# Substitutions in a minibinder against a putative Chryseobacterium transcriptional regulator

The target is a putative transcriptional regulator from the Chryseobacterium group, or possibly one domain of it.

Target sequence: MERLMTDEEIVNAWDDICKVLNKEQDQLKHDILNHVGNKWSLFVIHALGIDGKMRFTNLENHIKGISQRMLTKCLRELERDGLILRTVHPEVPPKVEYAN

Starting binder sequence: SIYAEYFLLIALLIGIKVAKDNPEALDAEEKQARRIYRSTKDPKVKALAKQVLEYIDELKKQN

The two are predicted to dock like this:
């Protein structure tokens, strides 16, 4: 994505998503709403899904306009909730990658 | 994780909304939705992936 999505664009995309979600997914809708309200989390998940495993600096450069503080927060929350995987490779220096 | 597959499919839908005027970006979204459709073991994830693929097909018919 070359530019940031506006709050209005996110709301419109969510309306489109609701057309494809069925009622049996109500609990999942609630969990997604907690993260859809944070556009940066959606951008992180999308980047990892399309481009594969990334390091912090790759995500920072890929997601235009995100601060290091916000990216750190998003990654911690997504990892805590089990939505991404953080892997520390035992190299010198250690290689840290994030993945779906 | 089943939740990770769900969130990725939702992220793909949002990406499709942004990318609908860019065929190469739309192809990337379709590739990932189809991968999940073929590989997932959860019937609910599979149903959502199918809906995502149908949505992409509808967008392609409009162009």
């Amino acid at each position: 994505m070359e530019r940031l999505m506006t709050d209005e664009e996110i709301v419109n995309a969510w309306d489109d998503i609701c057309k494809v979600l069925n009622k049996e997914q109500d609990q999942l809708k609630h969990d997604i709403l907690n993260h859809v309200g944070n556009k940066w989390s959606l951008f992180v998940i999308h980047a990892l899904g399309i481009d594969g495993k990334m390091r912090f600096t790759n995500l920072e450069n890929h997601i235009k306009g995100i601060s290091q503080r916000m990216l750190t927060k998003c990654l911690r929350e997504l990892e805590r909730d089990g939505l991404i995987l953080r892997t520390v490779h035992p190299e010198v220096p250690p290689k840290v990658e994030y993945a779906n | 994780s089943i939740y990770a597959e769900y969130f990725l499919l939702i992220a793909l839908l949002i990406g499709i909304k942004v990318a609908k005027d860019n065929p190469e970006a739309l192809d990337a979204e379709e590739k990932q939705a189809r991968r999940i459709y073929r590989s997932t073991k959860d019937p609910k994830v599979k149903a959502l992936a199918k809906q995502v693929l149908e949505y992409i097909d509808e967008l392609k018919k409009q162009n």

Every structure and every effect on binding described here is a computational prediction, not a measurement.

## Helix 1 near target Leu28 and Ile32

The first variant changes binder Tyr3 to Phe, removing the hydroxyl from a helix 1 ring that rests against target Leu28. Predicted binding is diminished, and the starting design remains the template, the design on which variants are built. The variant cannot be placed reliably on the target, so its contacts offer no explanation.

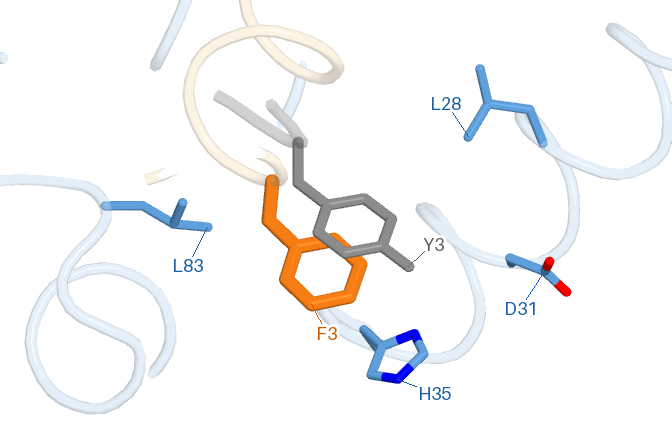
Tyr3 to Phe near target Leu28, Asp31, His35 and Leu83, with the old side chain gray, the new one orange and target residues blue. Throughout, dashed lines are the polar contacts of just the one model drawn; the text counts only contacts that most of the models share.

The next variant shortens binder Ile10 to Val, at a site touching target Ile17, Leu21 and Ile32. Its predicted affinity is similar to the template's, and it is not kept. Valine retains only Ile17, while binder Lys44 gains a salt bridge to target Glu24. Adjustments elsewhere may offset the smaller side chain.

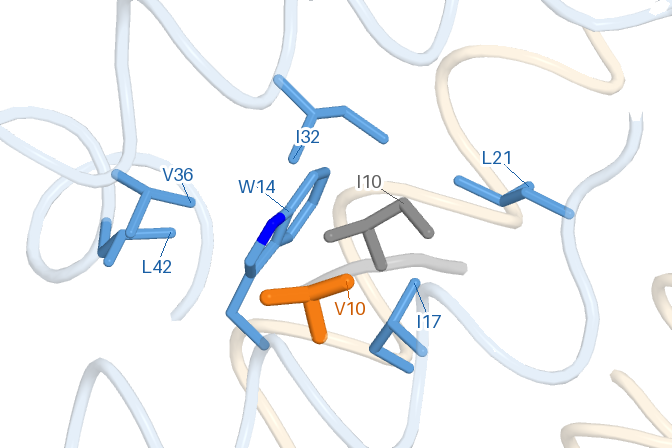
Ile10 to Val among target Trp14, Ile17, Leu21, Ile32, Val36 and Leu42.

## Polar contacts at target Asp16 and Val20

Binder Lys17 lies against target Ala13 and forms a salt bridge with target Asp16. After Lys17 to Ala, predicted binding improves, and this variant becomes the template. Alanine keeps the Ala13 contact, and binder Ile10 and Ile14 now reach target Trp14, although some other contacts lapse. An exposed salt bridge often contributes little because water competes for both charges, and a shorter residue may let the helix settle more favorably.

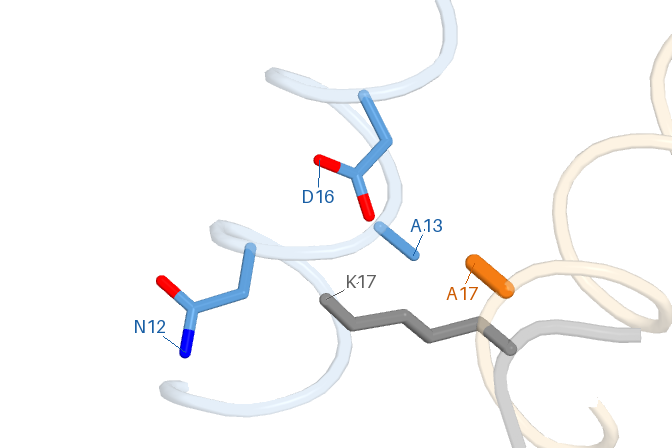
Lys17 to Ala beside target Asn12, Ala13 and Asp16.

In helix 3, binder Gln51 hydrogen-bonds to target Gln25 and the backbone of target Val20. If the binder takes on Gln51 to Arg, its engagement is predicted to be impaired, so glutamine stays. Arginine bonds to the backbone of target Lys19 and Val20 but gives up Gln25. The new bonds may not repay the cost of immobilizing a long, charged side chain.

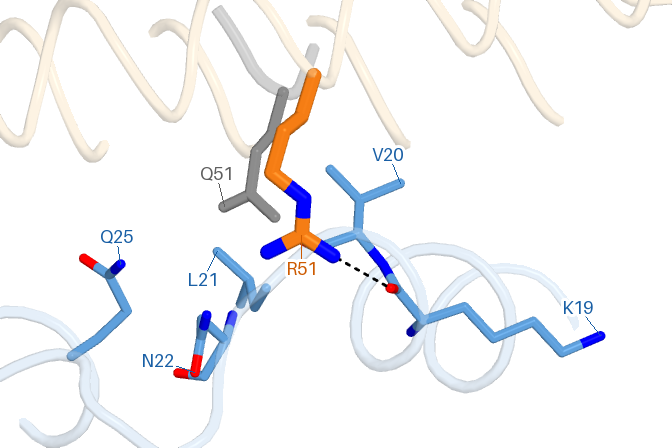
Gln51 to Arg near target Lys19, Val20, Leu21, Asn22 and Gln25.

## The nonpolar face of helix 1

Four substitutions are made together in the binder: Tyr3 to Phe, Phe7 to Met, Ile10 to Val and Leu13 to Trp. In the template, Tyr3 only grazes target Ile32 and Leu83, while Phe7 sits among target Ile32, Val36, Ser41, Leu42, Ile45 and Leu83. Ile10 meets target Trp14 and Lys29, and Leu13 meets target Ile17 and Val20. The predicted outcome is an improvement, and all four enter the template.

Phe3 now nestles among target Leu28, Asp31, Ile32, His35 and Leu83, with Met7 alongside on Ile32, His35, Ile45 and Leu83. Val10 touches target Ile17 and Ile32, and Trp13 covers target Asp16, Ile17 and Val20. Binder Tyr6 also regains a hydrogen bond to target Gln25. Flexible methionine may leave room for the ring at position 3, which could explain why Phe3 fared poorly beside Phe7, but this variant cannot apportion the credit.

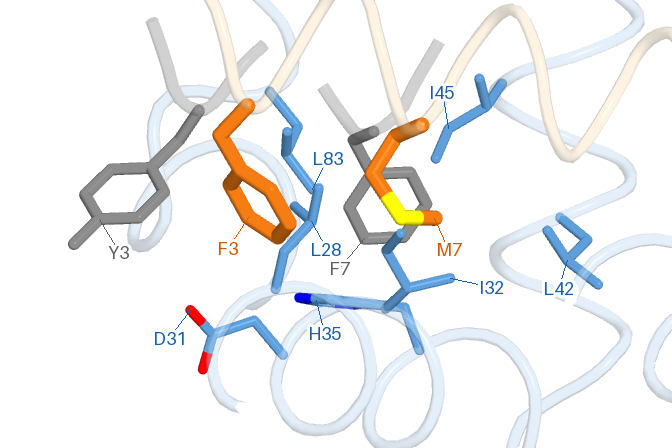
Phe7 to Met and Tyr3 to Phe with target Leu28, Asp31, Ile32, His35, Leu42, Ile45 and Leu83.

## Around target His46, Ile50 and Leu83

Helix 2 is modified through binder Ala28 to Lys, at a position touching target Ile50. Predicted affinity holds steady, and the template keeps alanine. Lysine makes the same contact, probably through the nonpolar part of its chain, with its charge left in water.

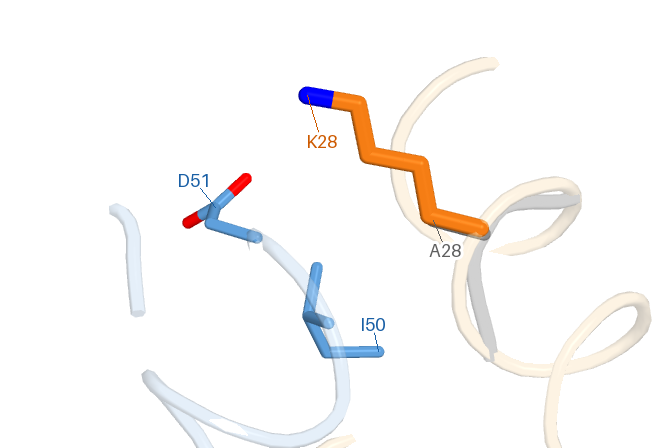
Ala28 to Lys beside target Ile50 and Asp51.

Here binder Leu8 to His is examined, where leucine lies against target Ile45 and Gly49. Predicted binding is greatly diminished, and the variant is dropped. Histidine keeps Gly49 but loses Ile45. Glycine has no side chain and lets a neighbor approach closely, and a rigid, polar ring probably suits that snug surface less well than leucine.

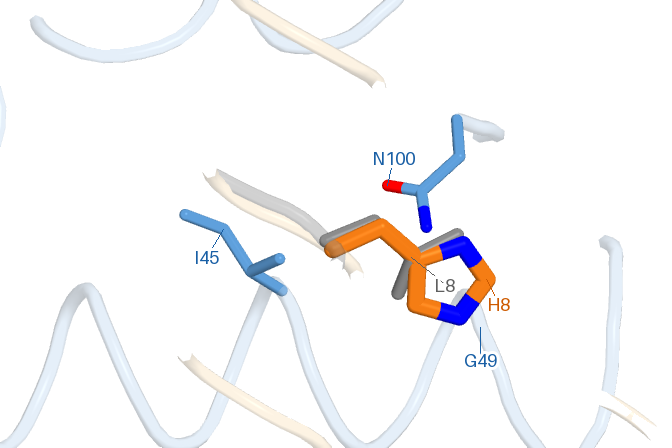
Leu8 to His near target Ile45, Gly49 and Asn100.

Another variant changes binder Ala4 to Glu, where the methyl group just brushes target Gly82 and Leu83. Its predicted affinity is far lower than the template's, so alanine remains. Glutamate presses against Leu83 and gains no salt bridge. Crowding or a partly buried charge is the likely cost, which shows that a light contact need not mean spare room.

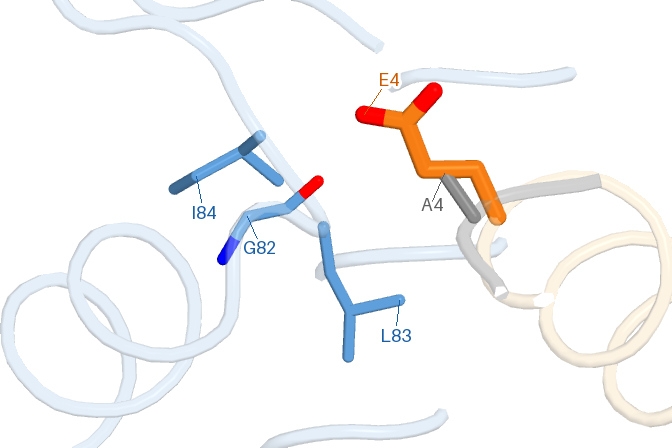
Ala4 to Glu next to target Gly82, Leu83 and Ile84.

The next variant combines binder Ala11 to Arg, Ala25 to Asn, Leu48 to Phe and Gln51 to Tyr. Ala11 faces target Leu42 and His46, Ala25 has no consistent partner, and Leu48 and Gln51 both touch target Val20. Predicted binding deteriorates sharply, and none is kept. No dependable bound arrangement emerges. Arginine could plausibly overfill the space held by Ala11, but the other substitutions may share the blame.

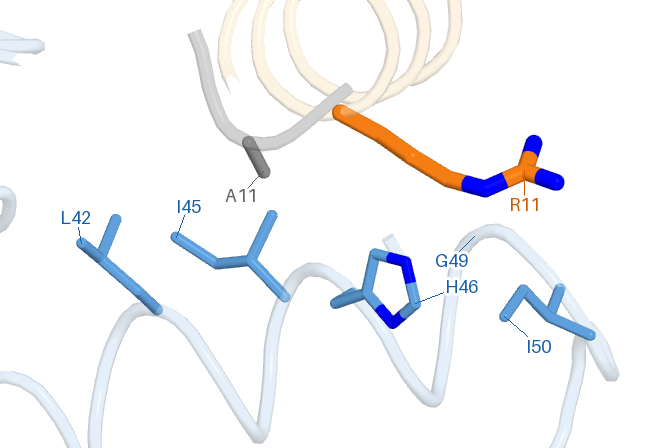
Ala11 to Arg with target Leu42, Ile45, His46, Gly49 and Ile50.

If the binder takes on only Ala25 to Gln, at that helix 2 site without a regular target contact, its engagement will likely be preserved. The template is unchanged. Glutamine just reaches target His46, apparently too lightly to matter, and like alanine it is comfortable in a helix.

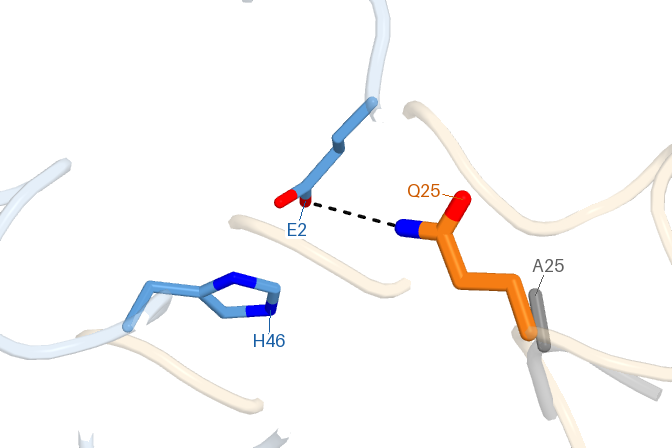
Ala25 to Gln near target Glu2 and His46.

## Target His35 and the helix 2 edge

A hydroxyl is restored to the binder by Phe3 to Tyr, on the ring lodged among target Leu28, Asp31, Ile32, His35 and Leu83. The predicted outcome is a decline, so Phe3 stays. Tyrosine hydrogen-bonds to His35 and the backbone of Asp31 and Ile32, but it leaves Leu28, and binder Tyr6 loses its bond to target Gln25. Satisfying the hydroxyl seems to disturb the surrounding fit. This isolates a preference for phenylalanine in the present template, the reverse of the preference in the starting design.

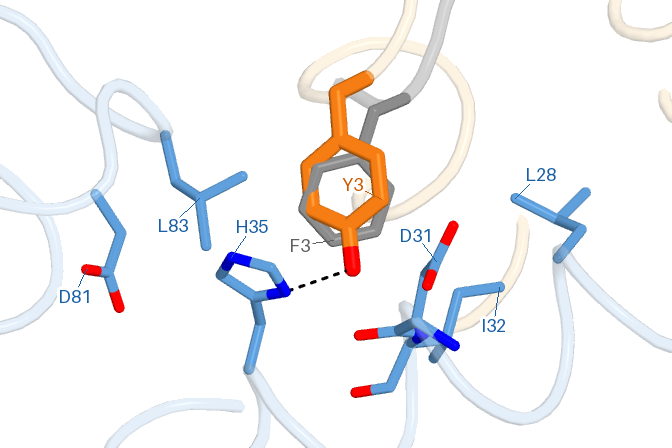
Phe3 to Tyr among target Leu28, Asp31, Ile32, His35, Asp81 and Leu83.

The binder is next modified through Met7 to Phe, Trp13 to Leu, Ala28 to Lys and Gln32 to Phe. Met7 touches target Ile32, His35, Ile45 and Leu83, and Trp13 covers target Asp16, Ile17 and Val20. Ala28 and Gln32 share target Ile50, with Gln32 also on target Gly49. Predicted affinity falls, and the template stands.

The binder shifts on the target. Phe7 trades Ile32 and His35 for target Val36 and Leu42, Leu13 keeps only Ile17, and Phe32 adds target His46. The bond from binder Tyr6 to target Gln25 again disappears. Since Lys28 was tolerated alone, the other three are likelier causes, though their effects cannot be separated.

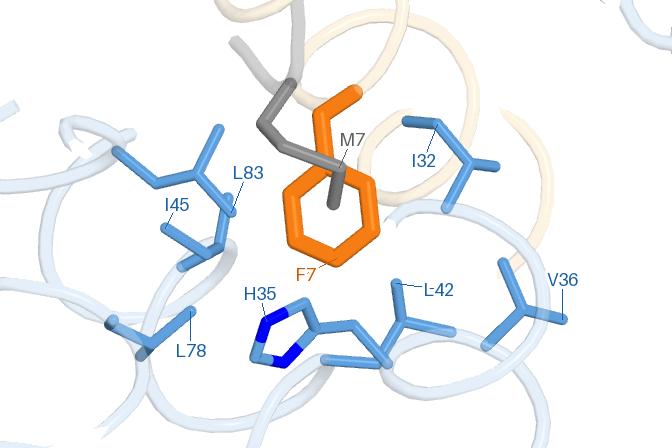
Met7 to Phe with target Ile32, His35, Val36, Leu42, Ile45, Leu78 and Leu83.

Here binder Ala25 to Gly is examined, stripping the methyl group from a residue with no lasting target contact. Predicted binding is diminished, and alanine is retained. Glycine makes no contact either, but binder Glu29 shifts its packing from target His46 to Ile50. Because glutamine was tolerated, the likely cause is glycine's tendency to loosen a helix.

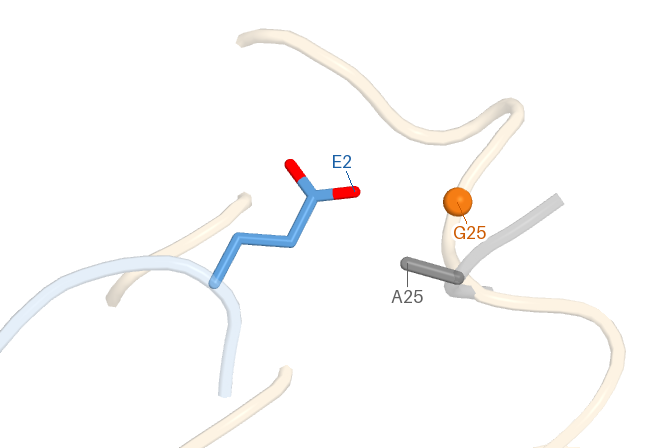
Ala25 to Gly near target Glu2.

## Helix 1 along target Glu9 to Val20

This variant changes binder Ala17 to Val, where alanine now has no consistent target partner. Its predicted affinity is similar to the template's, and it is not carried forward. Valine reaches target Glu9 without evident benefit. Taken with the lysine comparison, this suggests that a small, uncharged residue is sufficient here.

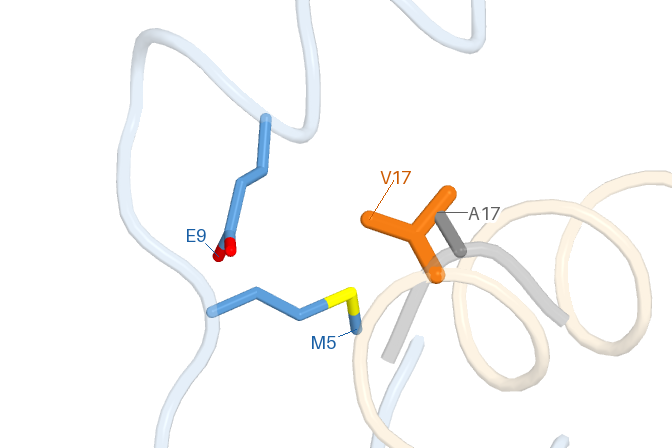
Ala17 to Val beside target Met5 and Glu9.

Binder Tyr6 to Val, Met7 to Tyr, Trp13 to Val and Leu48 to Lys are introduced together. Tyr6 bonds to target Gln25 and touches target Leu28, while Met7 meets target Ile32, His35, Ile45 and Leu83. Trp13 spans target Asp16, Ile17 and Val20, and Leu48 also touches Val20. Predicted binding deteriorates greatly, and the variant is set aside.

Val6 contacts target Ile17, Leu21 and Ile32 but cannot bond to Gln25, and Val13 reaches only target Ala13. Tyr7 and Lys48 hydrogen-bond to the target backbone at His35 and Asp16, respectively. These bonds apparently fail to compensate for the aromatic coverage lost at positions 6 and 13, although no single cause is established.

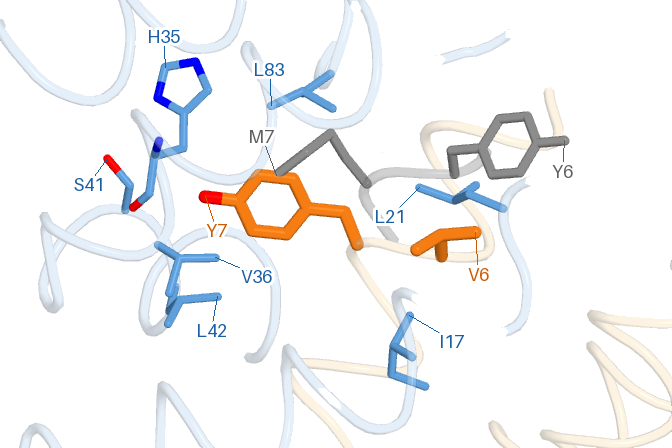
Met7 to Tyr and Tyr6 to Val with target Ile17, Leu21, His35, Val36, Ser41, Leu42 and Leu83.

If the binder takes on only Trp13 to Lys, replacing the ring over target Asp16, Ile17 and Val20, its engagement will likely be impaired. Tryptophan stays. Lysine touches only target Ala13 and forms no salt bridge with nearby Asp16. Broad nonpolar coverage seems more useful here than a complementary charge.

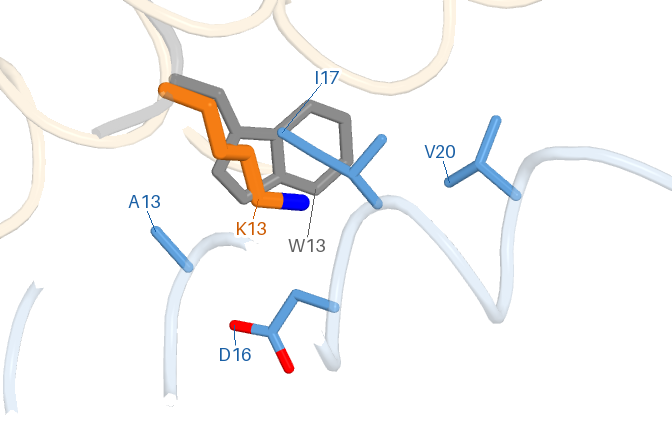
Trp13 to Lys near target Ala13, Asp16, Ile17 and Val20.

A change is made at a binder position with no regular target contact: Ile16 to Leu. The predicted outcome is an improvement, and this becomes the template. Leucine makes no steady contact either. Elsewhere, binder Val10 gains target Trp14, binder Ile14 gains target Val36 and binder Glu29 gains target Ile50, while binder Leu48 leaves target Val20. The effect is probably indirect, perhaps because leucine favors a helix more than isoleucine, which branches next to the backbone.

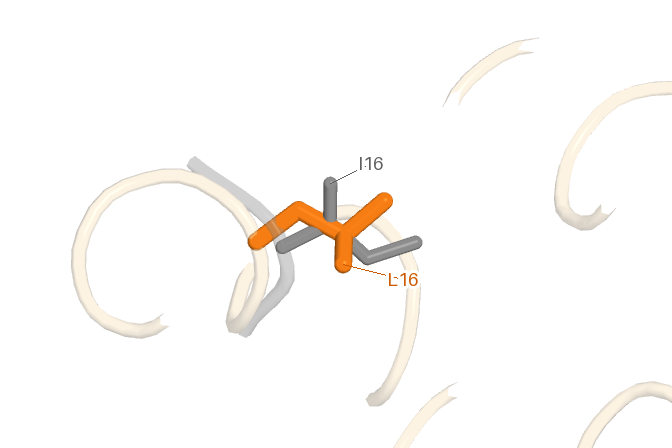
Ile16 to Leu, with no target residue close enough to be drawn.

## The interface as a whole

This template is the best design overall, carrying Tyr3 to Phe, Phe7 to Met, Ile10 to Val, Leu13 to Trp, Ile16 to Leu and Lys17 to Ala. It is predicted to bind far better than the starting design, and its interface is modelled with confidence.

Final binder sequence: SIFAEYMLLVALWIGLAVAKDNPEALDAEEKQARRIYRSTKDPKVKALAKQVLEYIDELKKQN

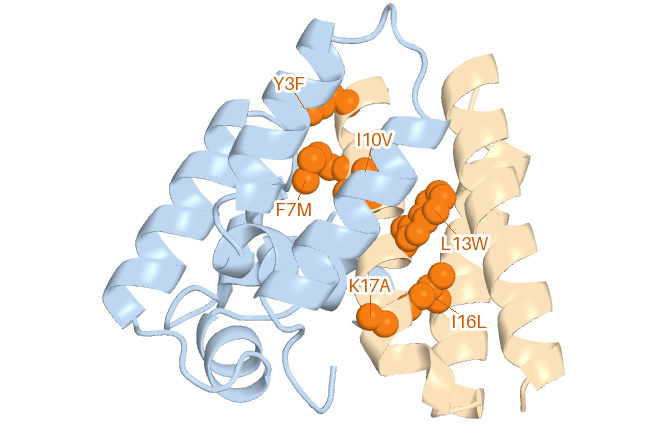
The final complex, with the target pale blue, the binder pale orange and side chains that differ from the start as orange spheres.

The predictions favor a largely nonpolar helix 1 as the main contact surface. They favor binder Phe3, when accompanied by Met7, around target Ile32, His35 and Leu83, along with Leu8 against target Gly49 and a broad Trp13 over target Ile17 and Val20. Binder position 10 accepts valine or isoleucine in the setting compared, and Ile14 extends the nonpolar face to target Met5 and Leu42. Supporting hydrogen bonds join binder Tyr6 to target Gln25 and binder Glu29 to target His46, though neither is tested alone.

Small residues are favored at binder positions 4 and 17 and, less certainly, 11. Helix-friendly residues are favored at 16 and 25, even without direct contact. The predictions argue against glutamate at 4, histidine at 8, lysine at 13 or 17, glycine at 25 and arginine at 51. On this target, they generally favor a close nonpolar fit over an added hydrogen bond or charge that disturbs it.